Minibinder variants against a Micrarchaeota nucleotidyl transferase domain protein

A helix-borne tryptophan, flanked by an open strand edge and several aspartates, marked the binding site on the target, a polymerase nucleotidyl transferase domain-containing protein from unclassified Candidatus Micrarchaeota. All structures and binding effects here were computed, and none was tested experimentally.

Target sequence: MVSEQDWKTARRFKAGLSKRITVAKLILFGSRARGEGTGDSDFDWIVVSPSFKGIEWHERALKKKVFDAWNAVAPADFICYTPNEFDDCSKRVSIVKKAL

Starting binder, 78 residues: MKFFMRARMEKDEKGKISLRAEIYIYGKPVLRLEVKPGKVIIRQKGYVKDFTDDEKKIYEKAEKEMEKFAKLALKLLQ

A model of the two together, with the target as the first chain:
Amino acid sequence: MVSEQDWKTARRFKAGLSKRITVAKLILFGSRARGEGTGDSDFDWIVVSPSFKGIEWHERALKKKVFDAWNAVAPADFICYTPNEFDDCSKRVSIVKKAL
Amino acid sequence: MKFFMRARMEKDEKGKISLRAEIYIYGKPVLRLEVKPGKVIIRQKGYVKDFTDDEKKIYEKAEKEMEKFAKLALKLLQ
Repeated sequence: MVSEQDWKTARRFKAGLSKRITVAKLILFGSRARGEGTGDSDFDWIVVSPSFKGIEWHERALKKKVFDAWNAVAPADFICYTPNEFDDCSKRVSIVKKAL
Repeated sequence: MKFFMRARMEKDEKGKISLRAEIYIYGKPVLRLEVKPGKVIIRQKGYVKDFTDDEKKIYEKAEKEMEKFAKLALKLLQ
């Protein structure tokens, strides 16, 4: 179960992202999504946005300011997909997900 | 999808920001990059040496993406 503090962190991140891009989905996965996270655990994010269309991979986190919205509140990984890219990959894998 | 990037942000124990990227080709990690102020470290996985011609073409694009990531990340960390 995702902790109350992680939920607050997720809401703040989504709000910050929404100032910068259109957020189609924000998905937490990995240990925190499985309820196995601790204060030391990474956040693992999938960010789905039509704002990434036509944007090269290196630019998505850096130029679309996903990193700024996260503001290094904890160690975090980001995979930034367009909706089409996410639909293509969503059939793989038992990733424990929480859509916001 | 033939390749995607997993980007990472963290603070080290001294409070300095570290930006990382990892590129996956056909689901396998092939390149990893770490950027700190004034420093860039790039790592290639050993199995890249055995890539087919198609995989080599995709890998060349991945290397260009990493170089661009490094340049932009260094600028942001200055």

The binder's first strand paired with the target through backbone hydrogen bonds, from binder A7 and M9 to target F78 and A76. Its helix lay against target H58 and L62. Each variant was made from the best design so far, and all mutations were in the binder.

The first variant combined R6K, A7M and L72F. R6 had formed salt bridges with target D44 and D77, A7 had touched target F67, and helix residue L72 had rested on target L62 and K63. The set was flagged for a predicted loss of affinity and dropped. No reliable bound structure emerged, leaving the cause unclear.

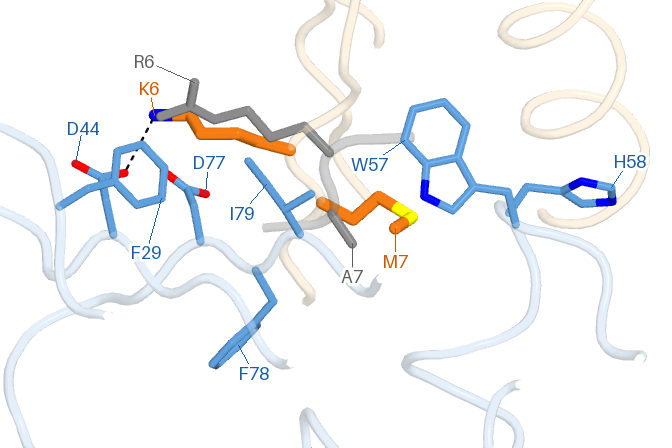
R6K and A7M near target D44, D77 and F78, with old side chains gray, new ones orange and target residues blue. Only one of the repeated predictions is pictured each time, with dashes for its possible hydrogen bonds; a bond that most other predictions lack is treated as absent in the text.

R6E, A7I and K68A changed the same two strand positions and a helix lysine that had paired with target E56. Compared with the starting design, this binder showed a large loss of predicted affinity. Its placement was uncertain, but a glutamate facing the target's aspartates would plausibly be repelled.

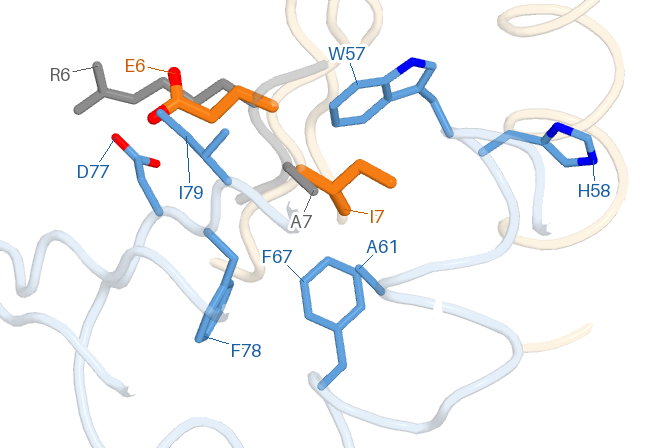
A7I and R6E, overlaid on the earlier pose, near target A61, F67 and D77.

R6L, M9I and K68H altered both salt-bridging positions again, along with M9, which had touched target F67 and A72. The main finding was a much weaker predicted interaction. No dependable pose was obtained, although leucine could not have replaced the charge of R6.

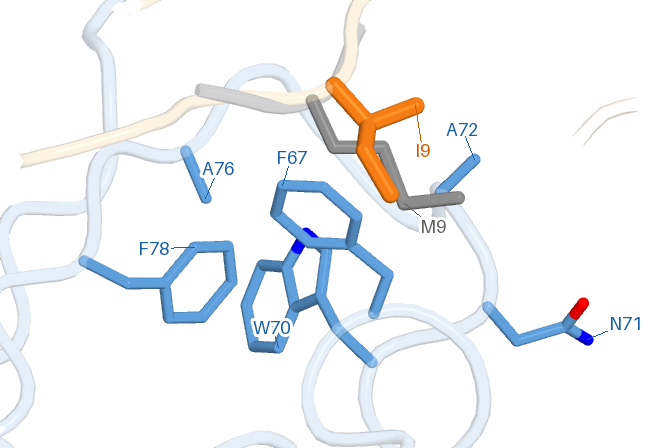
M9I, overlaid on the earlier pose, near target F67, W70 and A72.

M9I was next paired with M5Q, at a strand position that had lain against target W57 and H58. Set against the starting design, the variant was predicted to be a much weaker binder. Its binding mode was unresolved, so the cost of a polar amide beside those rings could only be guessed.

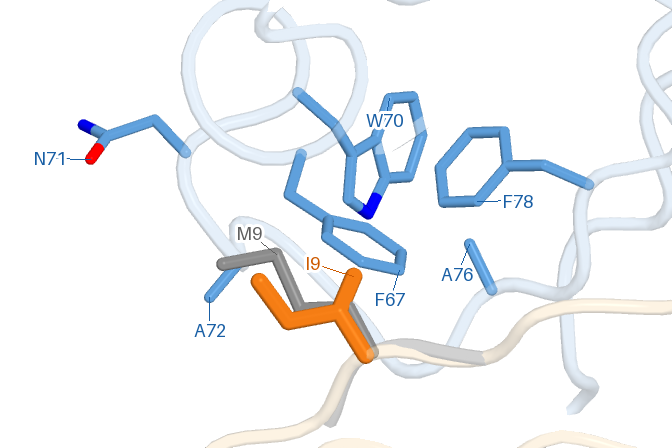
M9I among target F67, W70, A76 and F78.

K68L and L72I both lay in the helix, where K68 had contacted target E56 and H58, and L72 target L62 and K63. When they were introduced, predicted binding improved, and both were carried forward. L68 gave up the salt bridge but stayed against H58, I72 kept the same partners, and binder E65 settled against target W57 and H58. Nonpolar contact may have served better here than the charge pair, though neither mutation was tested alone.

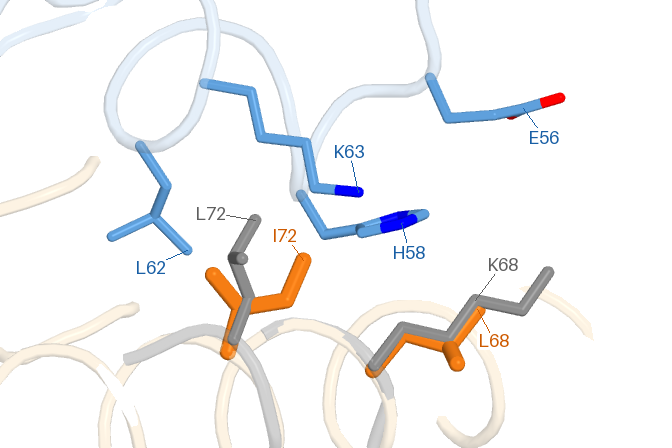
L72I and K68L beside target E56, H58, L62 and K63.

M9I and E65D followed. M9 had touched target F67 and A72, while helix residue E65 had hydrogen-bonded to both the backbone and side chain of target H58. The pair was flagged for a large predicted affinity loss. I9 reached target F67, W70 and F78, but D65 lost H58 while staying near the like charge of target E56. Aspartate was probably too short to reproduce the glutamate's bonds.

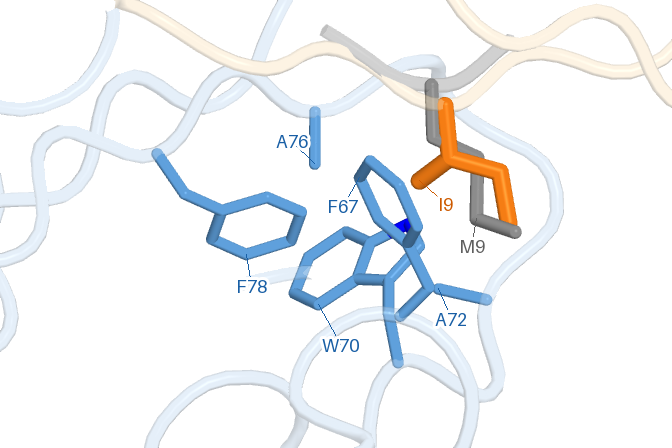
M9I with target F67, W70, A72 and F78.

L19K and L76Y replaced a second-strand leucine touching target F67 and a helix leucine touching target L62. Relative to the best design so far, the binder lost predicted affinity. K19 lay against both target residues and Y76 remained on L62, so the cost may have come from bringing a charge into a hydrophobic patch.

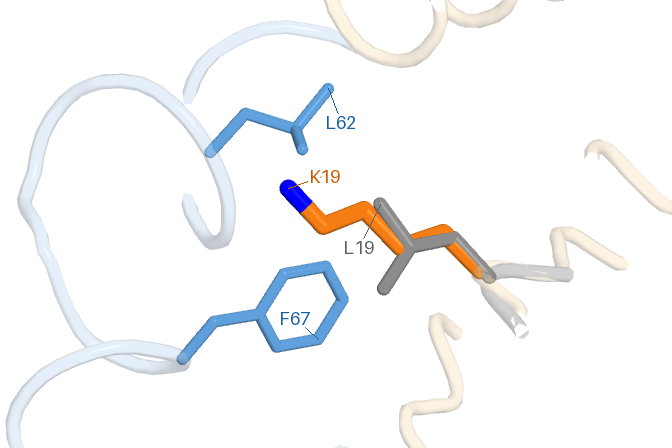
L19K beside target L62 and F67.

R6T and I72S shortened the arginine that had bridged target D44 and D77 and the isoleucine that had covered target L62 and K63. Together they greatly weakened the modelled interaction. T6 kept only target I79, S72 just grazed L62, and binder L76 lost L62 too. Lost charge pairing and lost hydrophobic cover probably both contributed.

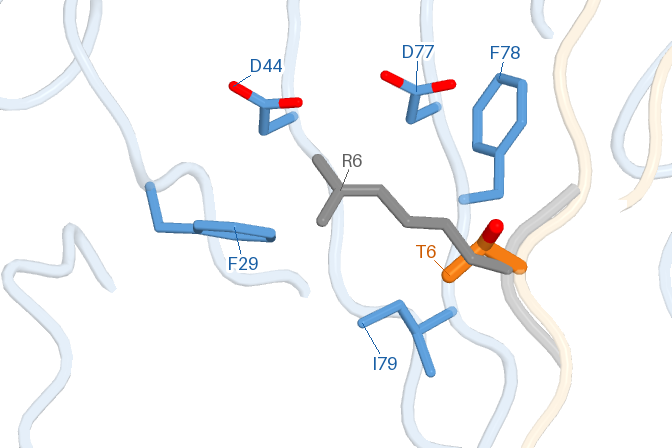
R6T near target D44, D77 and I79.

F3I, F4L and E65Q changed three neighbours of target W57. F4 had also touched target I79, and E65 had bonded to target H58. Against the best design so far, this was a much weaker binder in the prediction. It could not be placed reliably, so no contacts explained the result.

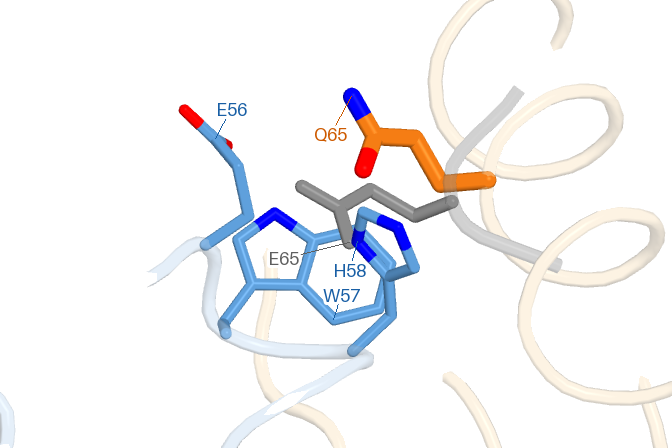
E65Q near target E56, W57 and H58.

A7Q, M9I and E65D altered two strand residues that had touched target F67, plus the glutamate bonded to target H58. With these introduced, predicted binding declined sharply. Q7 hydrogen-bonded to the backbone of target W57, H58 and A61, and I9 again reached target W70 and F78, but D65 lacked the bond to the H58 backbone. The new bonds may not have repaid that loss and the cost of burying an amide.

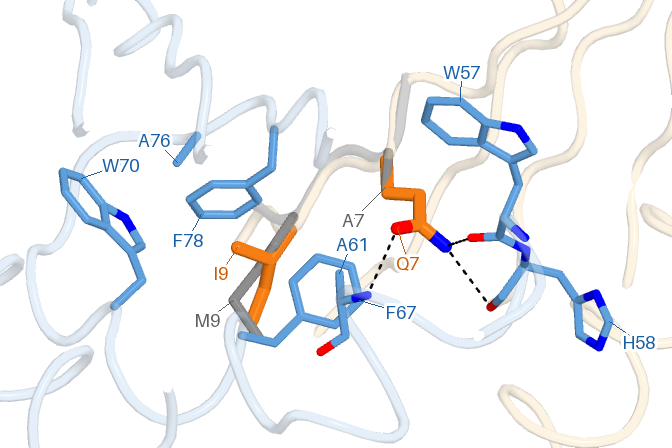
A7Q and M9I among target W57, H58, A61, F67 and W70.

L19F and E65Y put aromatic rings where leucine had met target F67 and glutamate had held target H58. The prediction flagged a large affinity loss. F19 added target L62, and Y65 traded its hydrogen bonds to H58 for one to target E56. Binder M9 lost its backbone bond to target A76, suggesting that the extra bulk disturbed strand pairing.

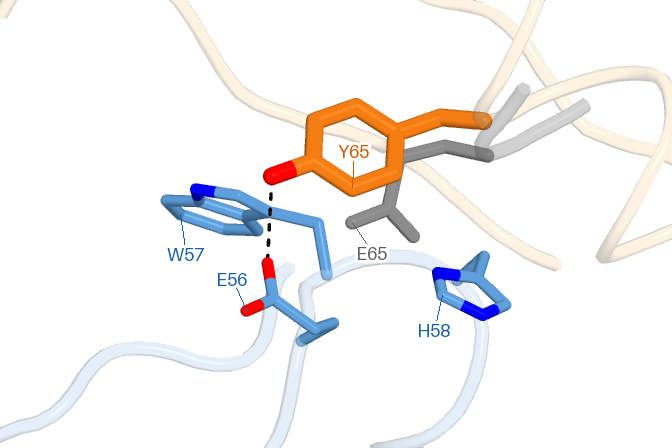
E65Y beside target E56, W57 and H58.

A7V and E10K lay in the first strand, where A7 had touched target F67 and E10 target P75. Compared with the best design so far, the binder gained predicted affinity, and both mutations were kept. V7 now met target A61 with its backbone bond intact, and K10 stayed on P75. Binder M9 shifted from target A72 to W70. Valine may have filled a small space, or removing the glutamate may have suited the acidic surface nearby.

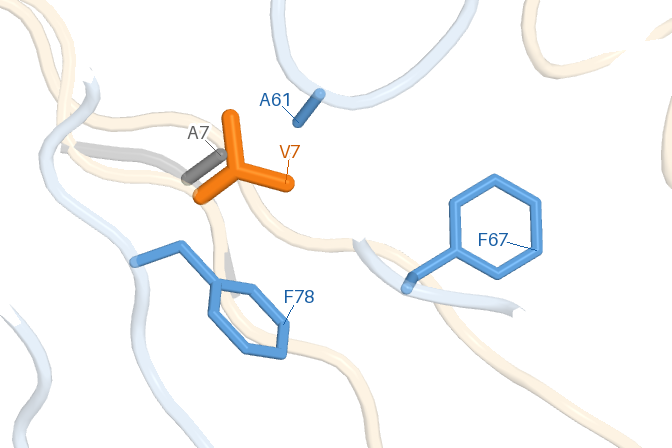
A7V with target A61, F67 and F78.

F4M and E65M replaced the ring lying on target W57 and I79 and the glutamate bonded to target H58. Their net effect was to weaken the predicted interaction. M4 kept both partners and added target Y81, whereas M65 touched H58 without hydrogen bonds, which seemed the likelier cost.

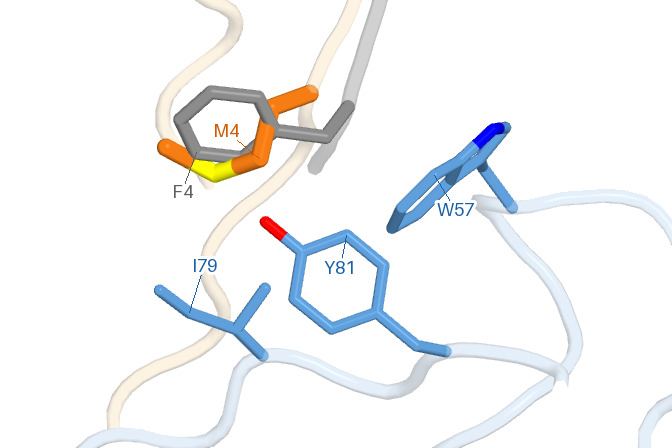
F4M among target W57, I79 and Y81.

M1E, K10A and I72L came together. M1, in the terminal loop, no longer had a steady contact, K10 had touched target P75, and I72 target L62. Set against the best design so far, the variant was a stronger predicted binder, and all three were kept. E1 hydrogen-bonded to target Y81 and touched target C89, A10 retained P75, and the restored L72 contacted target E59 and L62. Anchoring the terminus may have helped, but its share was not isolated.

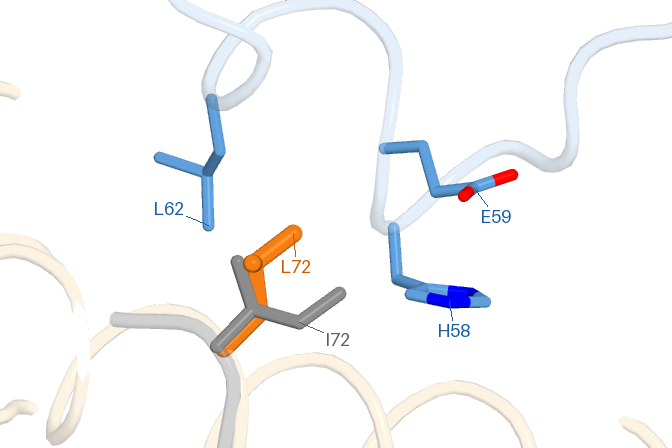
I72L beside target H58, E59 and L62.

V7Q, Y24F and E65D changed the valine against target A61, a second-strand tyrosine without a steady target contact, and the glutamate at target H58. When they were introduced, computed binding fell steeply. Q7 bonded to the target helix backbone, F24 stayed out of contact, and D65 again missed the H58 backbone. As before, the extra polar bonds apparently did not compensate.

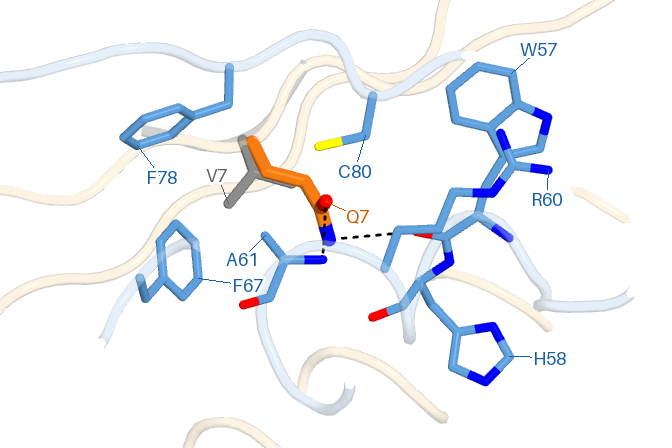
V7Q near target W57, H58, A61 and F67.

V7Q and E65D were then combined with M5Q, whose methionine had rested on target W57 and H58. This set was flagged for a large loss of predicted affinity. Q5 kept only W57, and both Q7 and D65 hydrogen-bonded to W57 but not H58. Binder F4 slipped off W57 and E1 left target Y81, suggesting that the start of the strand had shifted.

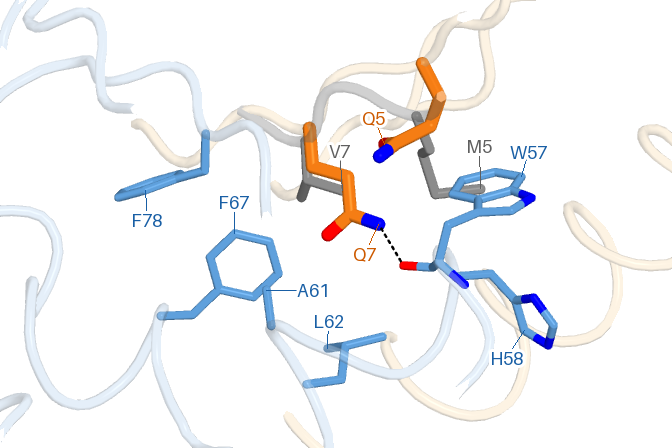
V7Q and M5Q among target W57, H58, A61 and F67.

The best design overall carried M1E, A7V, E10A and K68L, with position 72 back at leucine, and was predicted to bind far better than the starting design.

Final sequence: EKFFMRVRMAKDEKGKISLRAEIYIYGKPVLRLEVKPGKVIIRQKGYVKDFTDDEKKIYEKAEKEMELFAKLALKLLQ

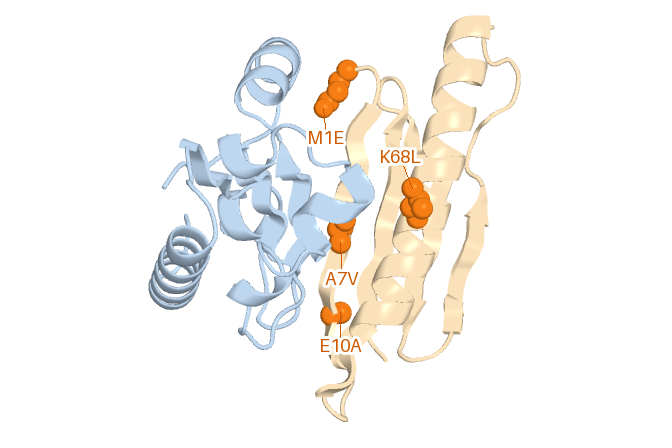
The whole final complex, with the target pale blue, the binder pale orange and side chains that differ from the start as orange spheres.

The predictions favored a binder strand paired to target F78 and A76 through positions 7 and 9, with a small hydrophobic residue such as valine at 7 and methionine at 9. Binder arginines at 6, 8 and 20 met the target's acidic group of D42, D44 and D77, while binder F3, F4 and M5 surrounded target W57. In the helix, they favored glutamate at 65 to hydrogen-bond with target H58, and nonpolar residues at 68, 69, 72 and 76 to cover target H58 and L62, helped by binder L19. Glutamate at 1 and alanine at 10 belonged to the best combination, though neither was tested alone.

Every variant that replaced binder R6, M9 or E65 had weaker predicted binding, even with conservative substitutions, although each carried other mutations too. With the same caveat, the predictions argued against glutamine at 5 or 7, removing the rings at 3 and 4, and putting charged or small polar side chains against the target's L62 and F67 patch.